Scientist: The target is an aspartate/glutamate leucyltransferase from Phycisphaerae, or possibly one domain of it: MSSNRATHPPDHPATFSCYPAIPPPIRLSLVNTGEHACPYLPGRMSSNRAFWAEQIPPEVYHAFMDAGFRRSGKFVYQPVCRGCRQCISIRVPVKEFRASKSQRRCLRRNDDLRVAIGPPEPDAERFALYQKYVTQWHGKKPADDPEDPYESFCSFLYESPVDTVEYQYRDQGGRLIGVGICDLSPQSLSSVYFYHDPDESHRSLGTFSALREIGDCIDRGIPYYYLGYWVDQCTTMDYKSSYKPHQILHPDGIWRNRGAD

The starting minibinder, 76 residues long, is: MDLEKLYSLFEEYGETGNDGYLDQVLDMVDEMKTKEEMESFIGFLREELKKYPKGGEVAYRIKWLIAELEYMIKKL

Co-folded model of the target and the binder:
Amino acid sequence: MSSNRATHPPDHPATFSCYPAIPPPIRLSLVNTGEHACPYLPGRMSSNRAFWAEQIPPEVYHAFMDAGFRRSGKFVYQPVCRGCRQCISIRVPVKEFRASKSQRRCLRRNDDLRVAIGPPEPDAERFALYQKYVTQWHGKKPADDPEDPYESFCSFLYESPVDTVEYQYRDQGGRLIGVGICDLSPQSLSSVYFYHDPDESHRSLGTFSALREIGDCIDRGIPYYYLGYWVDQCTTMDYKSSYKPHQILHPDGIWRNRGAD
Amino acid sequence: MDLEKLYSLFEEYGETGNDGYLDQVLDMVDEMKTKEEMESFIGFLREELKKYPKGGEVAYRIKWLIAELEYMIKKL
């Protein structure tokens, strides 16, 4: 816990209404990011409040997940977009989860894959897959490349302040075709990032990885699987509501089944 | 195959959000034998997708079905 030592290092701590009190309470200094164009809804501005942490205890991290925070590297953030509440935290209560017919079809299509779970370990093989993914799936251009792309990759995806596991998906020939990075606590498994070979798009590896991770929650006795943010009517996000039932975080800080009907 | 029934089932799914209709659609897709059947449903689905310009779960399912049918055609 880089900023939450017994001496309370931050000079002007802030307490969220949705941040659970932990005895003794952890104080955090939050930094608002500047406004930037929303990546999901054209014409909207996006802003976050965030902190960096070297290490976070699992129960504290779970509390942040339930308060609508997510993680990128050691950067822990929550949307505070002006005039917009469309980034909705979404989770699956795994004991109630029932795979749809299309999801069971996805599982069968991928029963030839070898899945390994282990510590996150970046290497040249993973970096090559990641580069293929961001260029071919997201259209990243060379002008967007950081000074040291491999170091940036490691820092962004493989540095973590929490217990993190890596799911590796390999075909029958041993070729790496998908990598999932998830944060683990006794009460939560959170999908942080998934990258895959775009040439394998017919496998629906994003769907397969979520189903495999939900299955792992069940096997471990973890009650909730977290999918980050859901934005209805956003084509990159609209698939997340297909895991049923799912719960969303309401403005009053309470998780409820979506459509509670 | 009864394409009118298939299209009607999908329209009921789109109007109600009831996965039971989508399950029946998938049962009929599993019975498709010919490229012509698959291409006819793709054509219908592309027209249906126009109803959802901002996306959503039904739009996601339309895109997923089109990709599934294209995969099935490829495997013929």

How does it sit?

Colleague: The structures and binding outcomes here all come from computer prediction, not measurement. The binder lies against the target mainly through helices 2 and 4. On helix 2, D19, D27 and D30 form salt bridges with the target's K244, K101 and R105. Helix 4 adds charge pairs and rests aromatic side chains on the target: Y60 on Y239, W64 on S102 and R105, and Y71 on R109 and H202.

Scientist: The first trial combines D23N and E68V. The binder's D23 rests against the target's K101, and E68 pairs with R105 and R109. Would the complex be more or less stable?

Colleague: Much less stable, by prediction, and the variant has no reliable pose. Both mutations remove a negative charge beside positive target residues, a plausible cause, though their effects can't be separated.

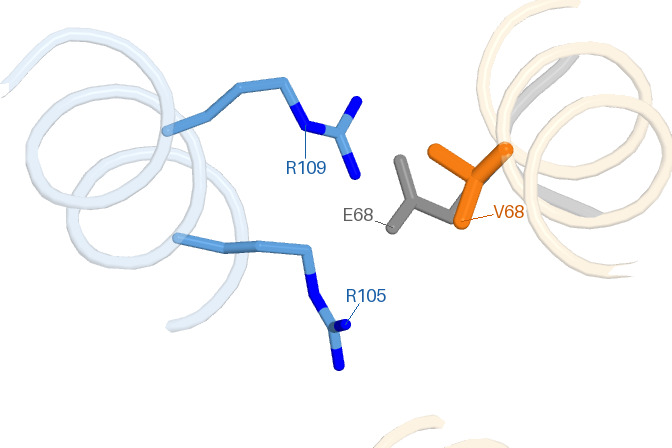
E68V, overlaid on the earlier design's pose near R105 and R109, with the old side chain gray, the new one orange and target residues blue. In every panel, a dashed line is a polar contact in that particular model; the discussion ignores those that don't recur across predictions.

Scientist: The binder's E57, on helix 4, forms salt bridges with K244 and R258. How should E57I rank against the baseline, our best design so far?

Colleague: Below it in predicted binding, with no trustworthy placement. A branched, greasy side chain probably suits this polar patch poorly. The starting design stays.

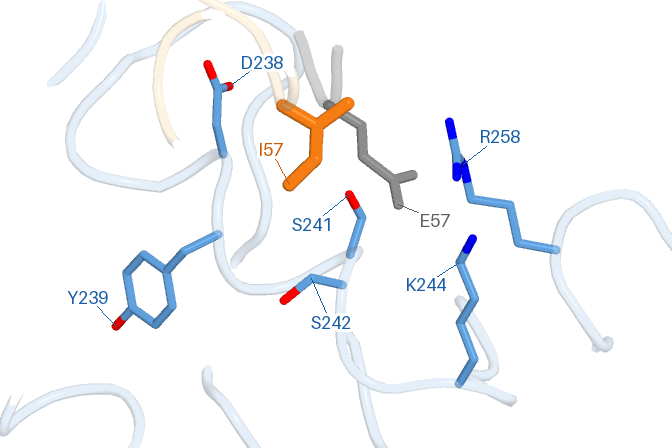
E57I with target residues D238, Y239, S241, S242, K244 and R258.

Scientist: W64, further along that helix, lies against the target's S102 and R105. Is binding better after W64E, or not?

Colleague: Better, the prediction says, so this becomes the baseline. E64 hydrogen-bonds to the target's S204, and the binder's A67 settles against S201. Meanwhile D19 and E57 lose their salt bridges to K244, and L26 leaves K101. A smaller, polar side chain may fit this hydroxyl-rich spot better than tryptophan.

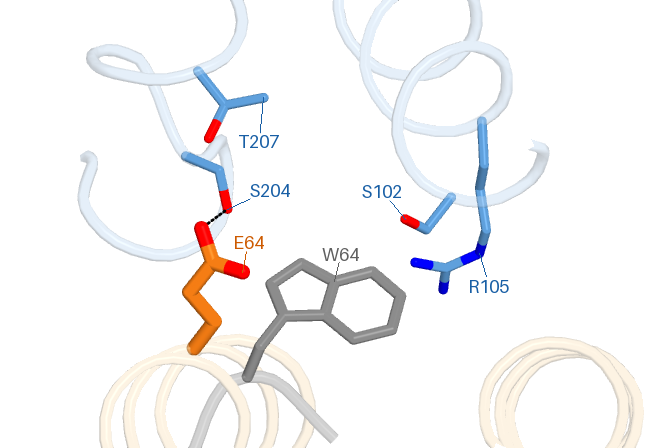
W64E with target residues S102, R105, S204 and T207.

Scientist: Take K54D, E64N and A67L together. K54, in a binder loop, grazes Q233 and C234, while E64 and A67 make those new contacts. Does the complex gain or lose stability?

Colleague: Its predicted stability is about the same, so the baseline holds. D54 brushes Q233, N64 only skims S204, and L67 rests on S201. Small gains and losses could be cancelling.

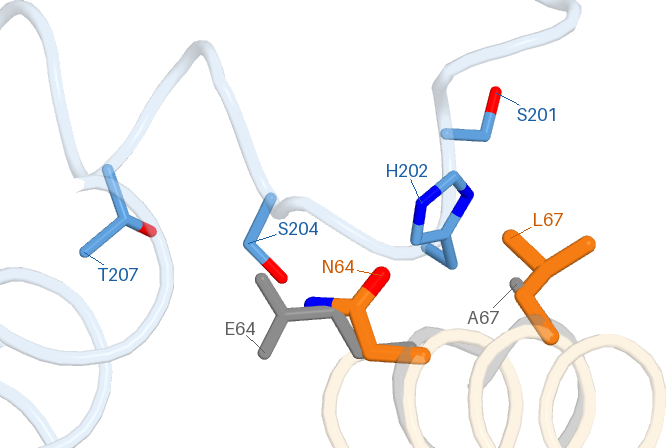
A67L and E64N with target residues S201, H202, S204 and T207.

Scientist: Where does E68D rank? The binder's E68 pairs with R105 and R109 and also leans on R109.

Colleague: Far below the baseline in modelled binding. D68 keeps both salt bridges, and D19 regains K244, but the packing on R109 goes, as does A67's on S201. Aspartate is one carbon shorter, so reaching the arginines may compromise the fit in this design.

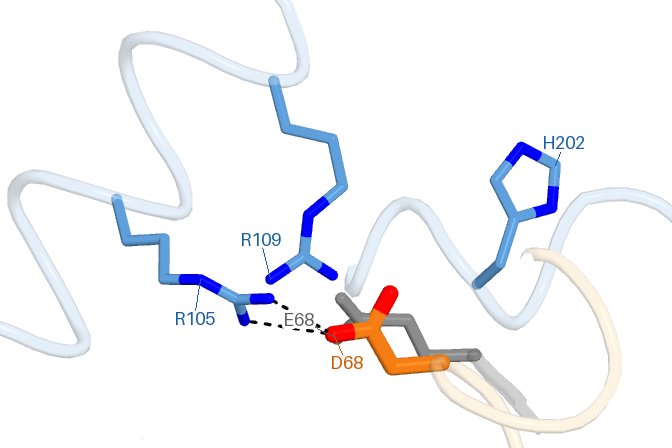
E68D with target residues R105, R109 and H202.

Scientist: A67 sits against the target's S201. Does A67L alone improve binding?

Colleague: No, predicted binding is essentially unchanged, and alanine stays. L67 only grazes S201 and H202, while the binder's L26 regains K101. The extra bulk apparently finds no pocket to fill.

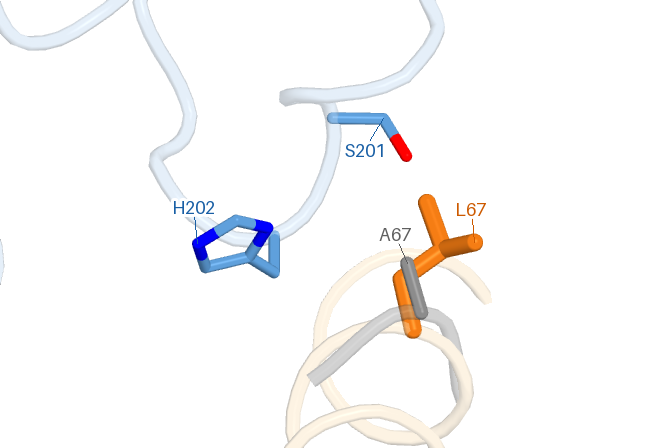
A67L with target residues S201 and H202.

Scientist: D19, on helix 2, is now only in faint contact with the target's K244. Would D19N make the complex more or less stable?

Colleague: About equally stable in the prediction, so it isn't kept. N19 has no lasting target contact, and there was probably little to lose.

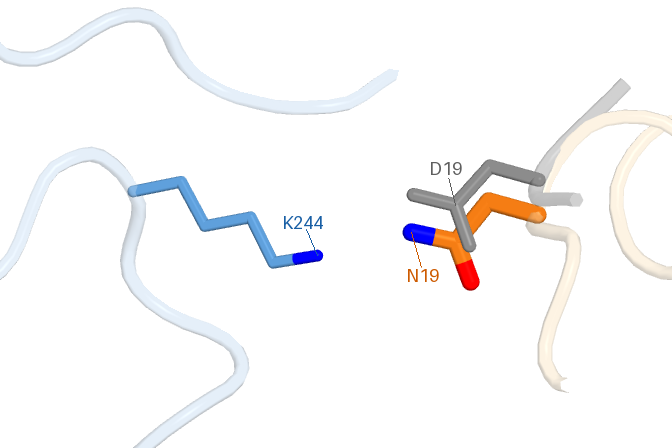
D19N with target residue K244.

Scientist: The binder's E57 currently lies against S242. How does E57S rank?

Colleague: Above the baseline in predicted binding, and it carries forward. Residue 57 now makes a backbone hydrogen bond to the target's D238. A small polar side chain may let the main chain approach, and glutamate had already lost its K244 pairing.

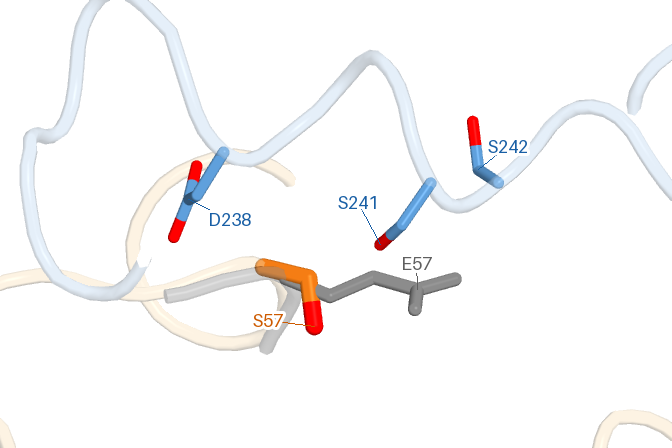
E57S with target residues D238, S241 and S242.

Scientist: With S57 in place, E68 still pairs with R105 and R109 and packs against the latter. Is binding better after E68D here?

Colleague: No, it's predicted to be far worse. D68 keeps the salt bridges and, this time, the packing on R109, so lost packing there can't be the whole explanation. A67 again leaves S201, hinting that the shorter side chain alters how helix 4 sits.

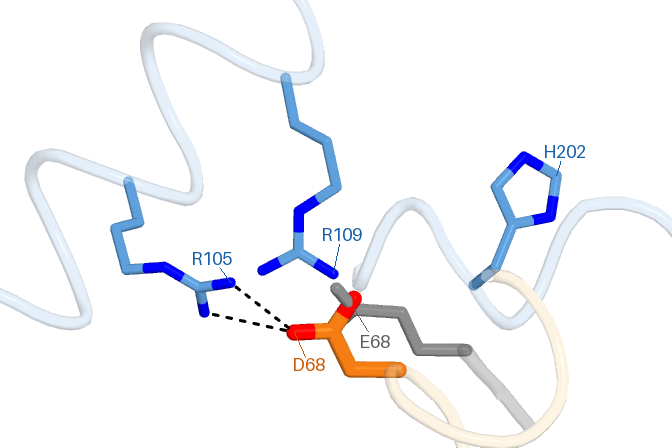
E68D with target residues R105, R109 and H202.

Scientist: The binder's Y71 rests on the target's H202. What would Y71E do to stability?

Colleague: Very little, by prediction, and tyrosine stays. E71 rests on H202 too, so this contact doesn't seem to require a ring.

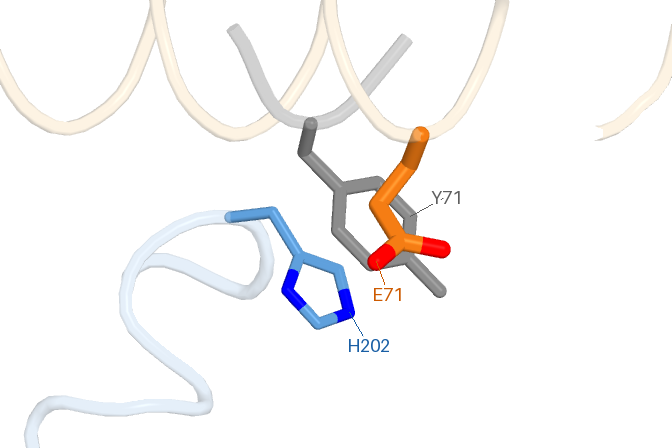
Y71E with target residue H202.

Scientist: On helix 2, L26 packs against the target's S102 and R105. Where does L26K fall relative to the baseline?

Colleague: Far below it in computed binding. K26 hydrogen-bonds to S102, but the binder shifts. Although D27 gains a salt bridge to R105, E68 loses its own, D23 leaves K101 and S57 loses its bond to D238. Placing a positive charge near K101 and R105 is the likely trouble.

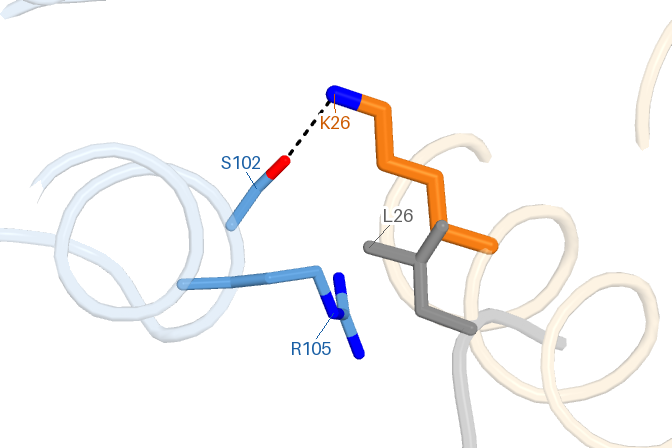
L26K with target residues S102 and R105.

Scientist: Does E68Q improve binding? The baseline's glutamate still has its arginine pairings and its packing on R109.

Colleague: No, predicted binding is much worse. Q68 still lies against R109 but forms neither salt bridge, and a new pairing of the binder's D27 with R105 doesn't compensate. Glutamine is nearly glutamate's shape, which points to the missing charge.

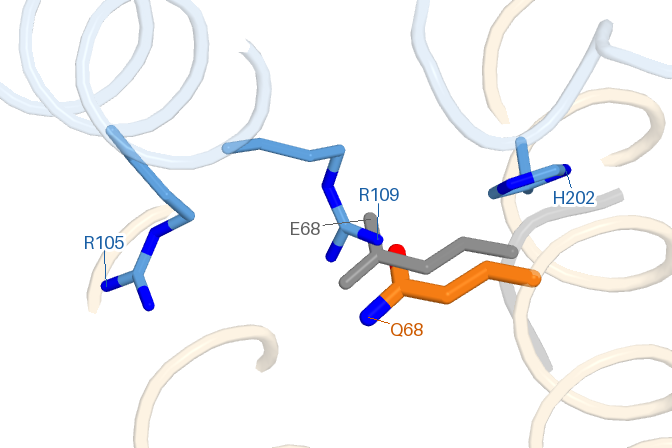
E68Q with target residues R105, R109 and H202.

Scientist: Consider S57E, R61Q and E68D together. S57 has its backbone bond to D238, R61 on helix 4 has no consistent target contact, and E68 engages R105 and R109. More or less stable?

Colleague: More stable in the prediction, making this the baseline. The pose shifts: E57 hydrogen-bonds to S241, Q61 brushes S102 and S242, and D68 keeps glutamate's contacts. On helix 2, D19 pairs with K244, D30 pairs with K101, and L26 packs on K101. D23 leaves K101 and A67 leaves S201.

Scientist: How does that square with E68D alone?

Colleague: Its effect seems to depend on its neighbors. Removing arginine 61 and restoring glutamate 57 makes the binder more negative against a positive surface, perhaps allowing a pose that suits aspartate. No single mutation can take the credit.

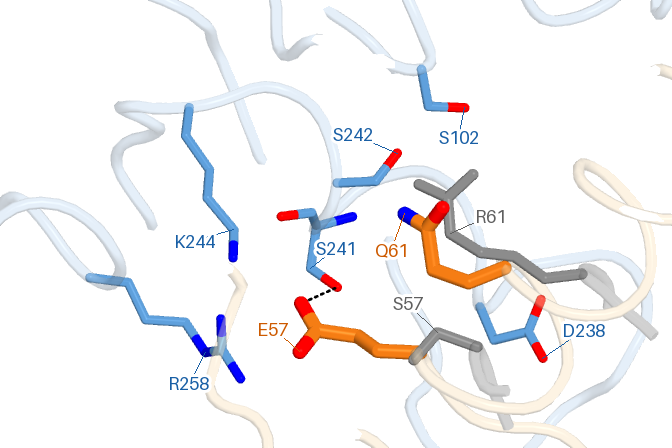
S57E and R61Q with target residues S102, D238, S241, S242, K244 and R258.

Scientist: How does E70Q with Y71F rank? On helix 4, E70 skims the target's S201 and H202, and Y71 lies against R109 and H202.

Colleague: Above the baseline in predicted binding, so both are kept. Q70 and F71 touch the same residues as before, so the contacts don't explain the gain or show which mutation matters.

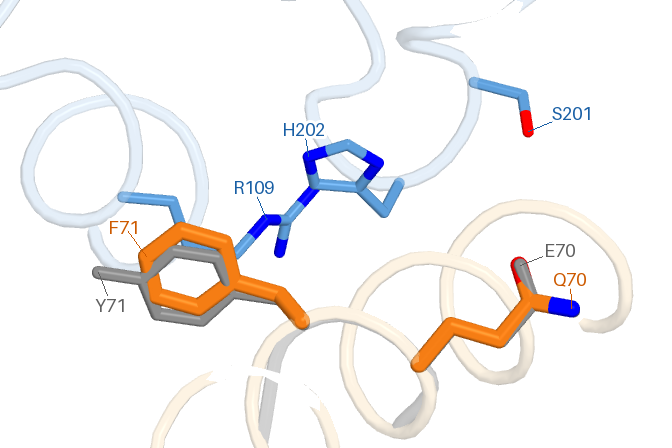
Y71F and E70Q with target residues R109, S201 and H202.

Scientist: K74, near the end of helix 4, rests on the target's H202. Is binding better after K74M?

Colleague: No, it's predicted to be about the same, and lysine stays. M74 also rests on H202, suggesting that the contact relies on a long side chain more than on charge.

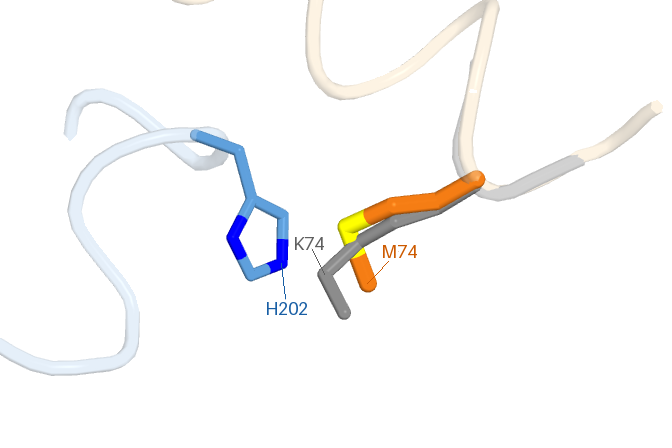
K74M with target residue H202.

Scientist: Which design is best overall?

Colleague: The one carrying R61Q, W64E, E68D, E70Q and Y71F, with position 57 back at glutamate. Its predicted binding is far better than the start's, and its interface is modelled with confidence. Its sequence is: MDLEKLYSLFEEYGETGNDGYLDQVLDMVDEMKTKEEMESFIGFLREELKKYPKGGEVAYQIKELIADLQFMIKKL

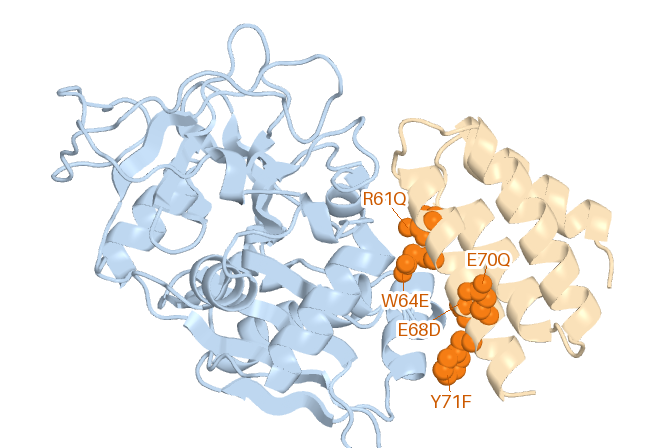
The final complex, with the target pale blue, the binder pale orange and side chains that differ from the start as orange spheres.

Scientist: So what does this target want from a binder?

Colleague: The predictions favor an acidic face against its lysines and arginines. Binder position 68 needs a negative charge for R105 and R109, with aspartate succeeding only alongside the changes at 57 and 61. D27 and D30 meet K101, and D30 also meets R105. E57 and D19 meet K244, though D19 was dispensable in an earlier pose.

They also favor leucine at 26, glutamate over tryptophan at 64 for hydrogen bonds to S204 and T207, and a polar residue at 57. Y60, against T207, Y239 and S242, and G56, bonded to D238 through its backbone, contribute contacts but go untested. Positions 67, 71 and 74, around H202, tolerate some variety. The changes to avoid are lysine at 26, isoleucine at 57, and neutralizing 68 or shortening it on its own.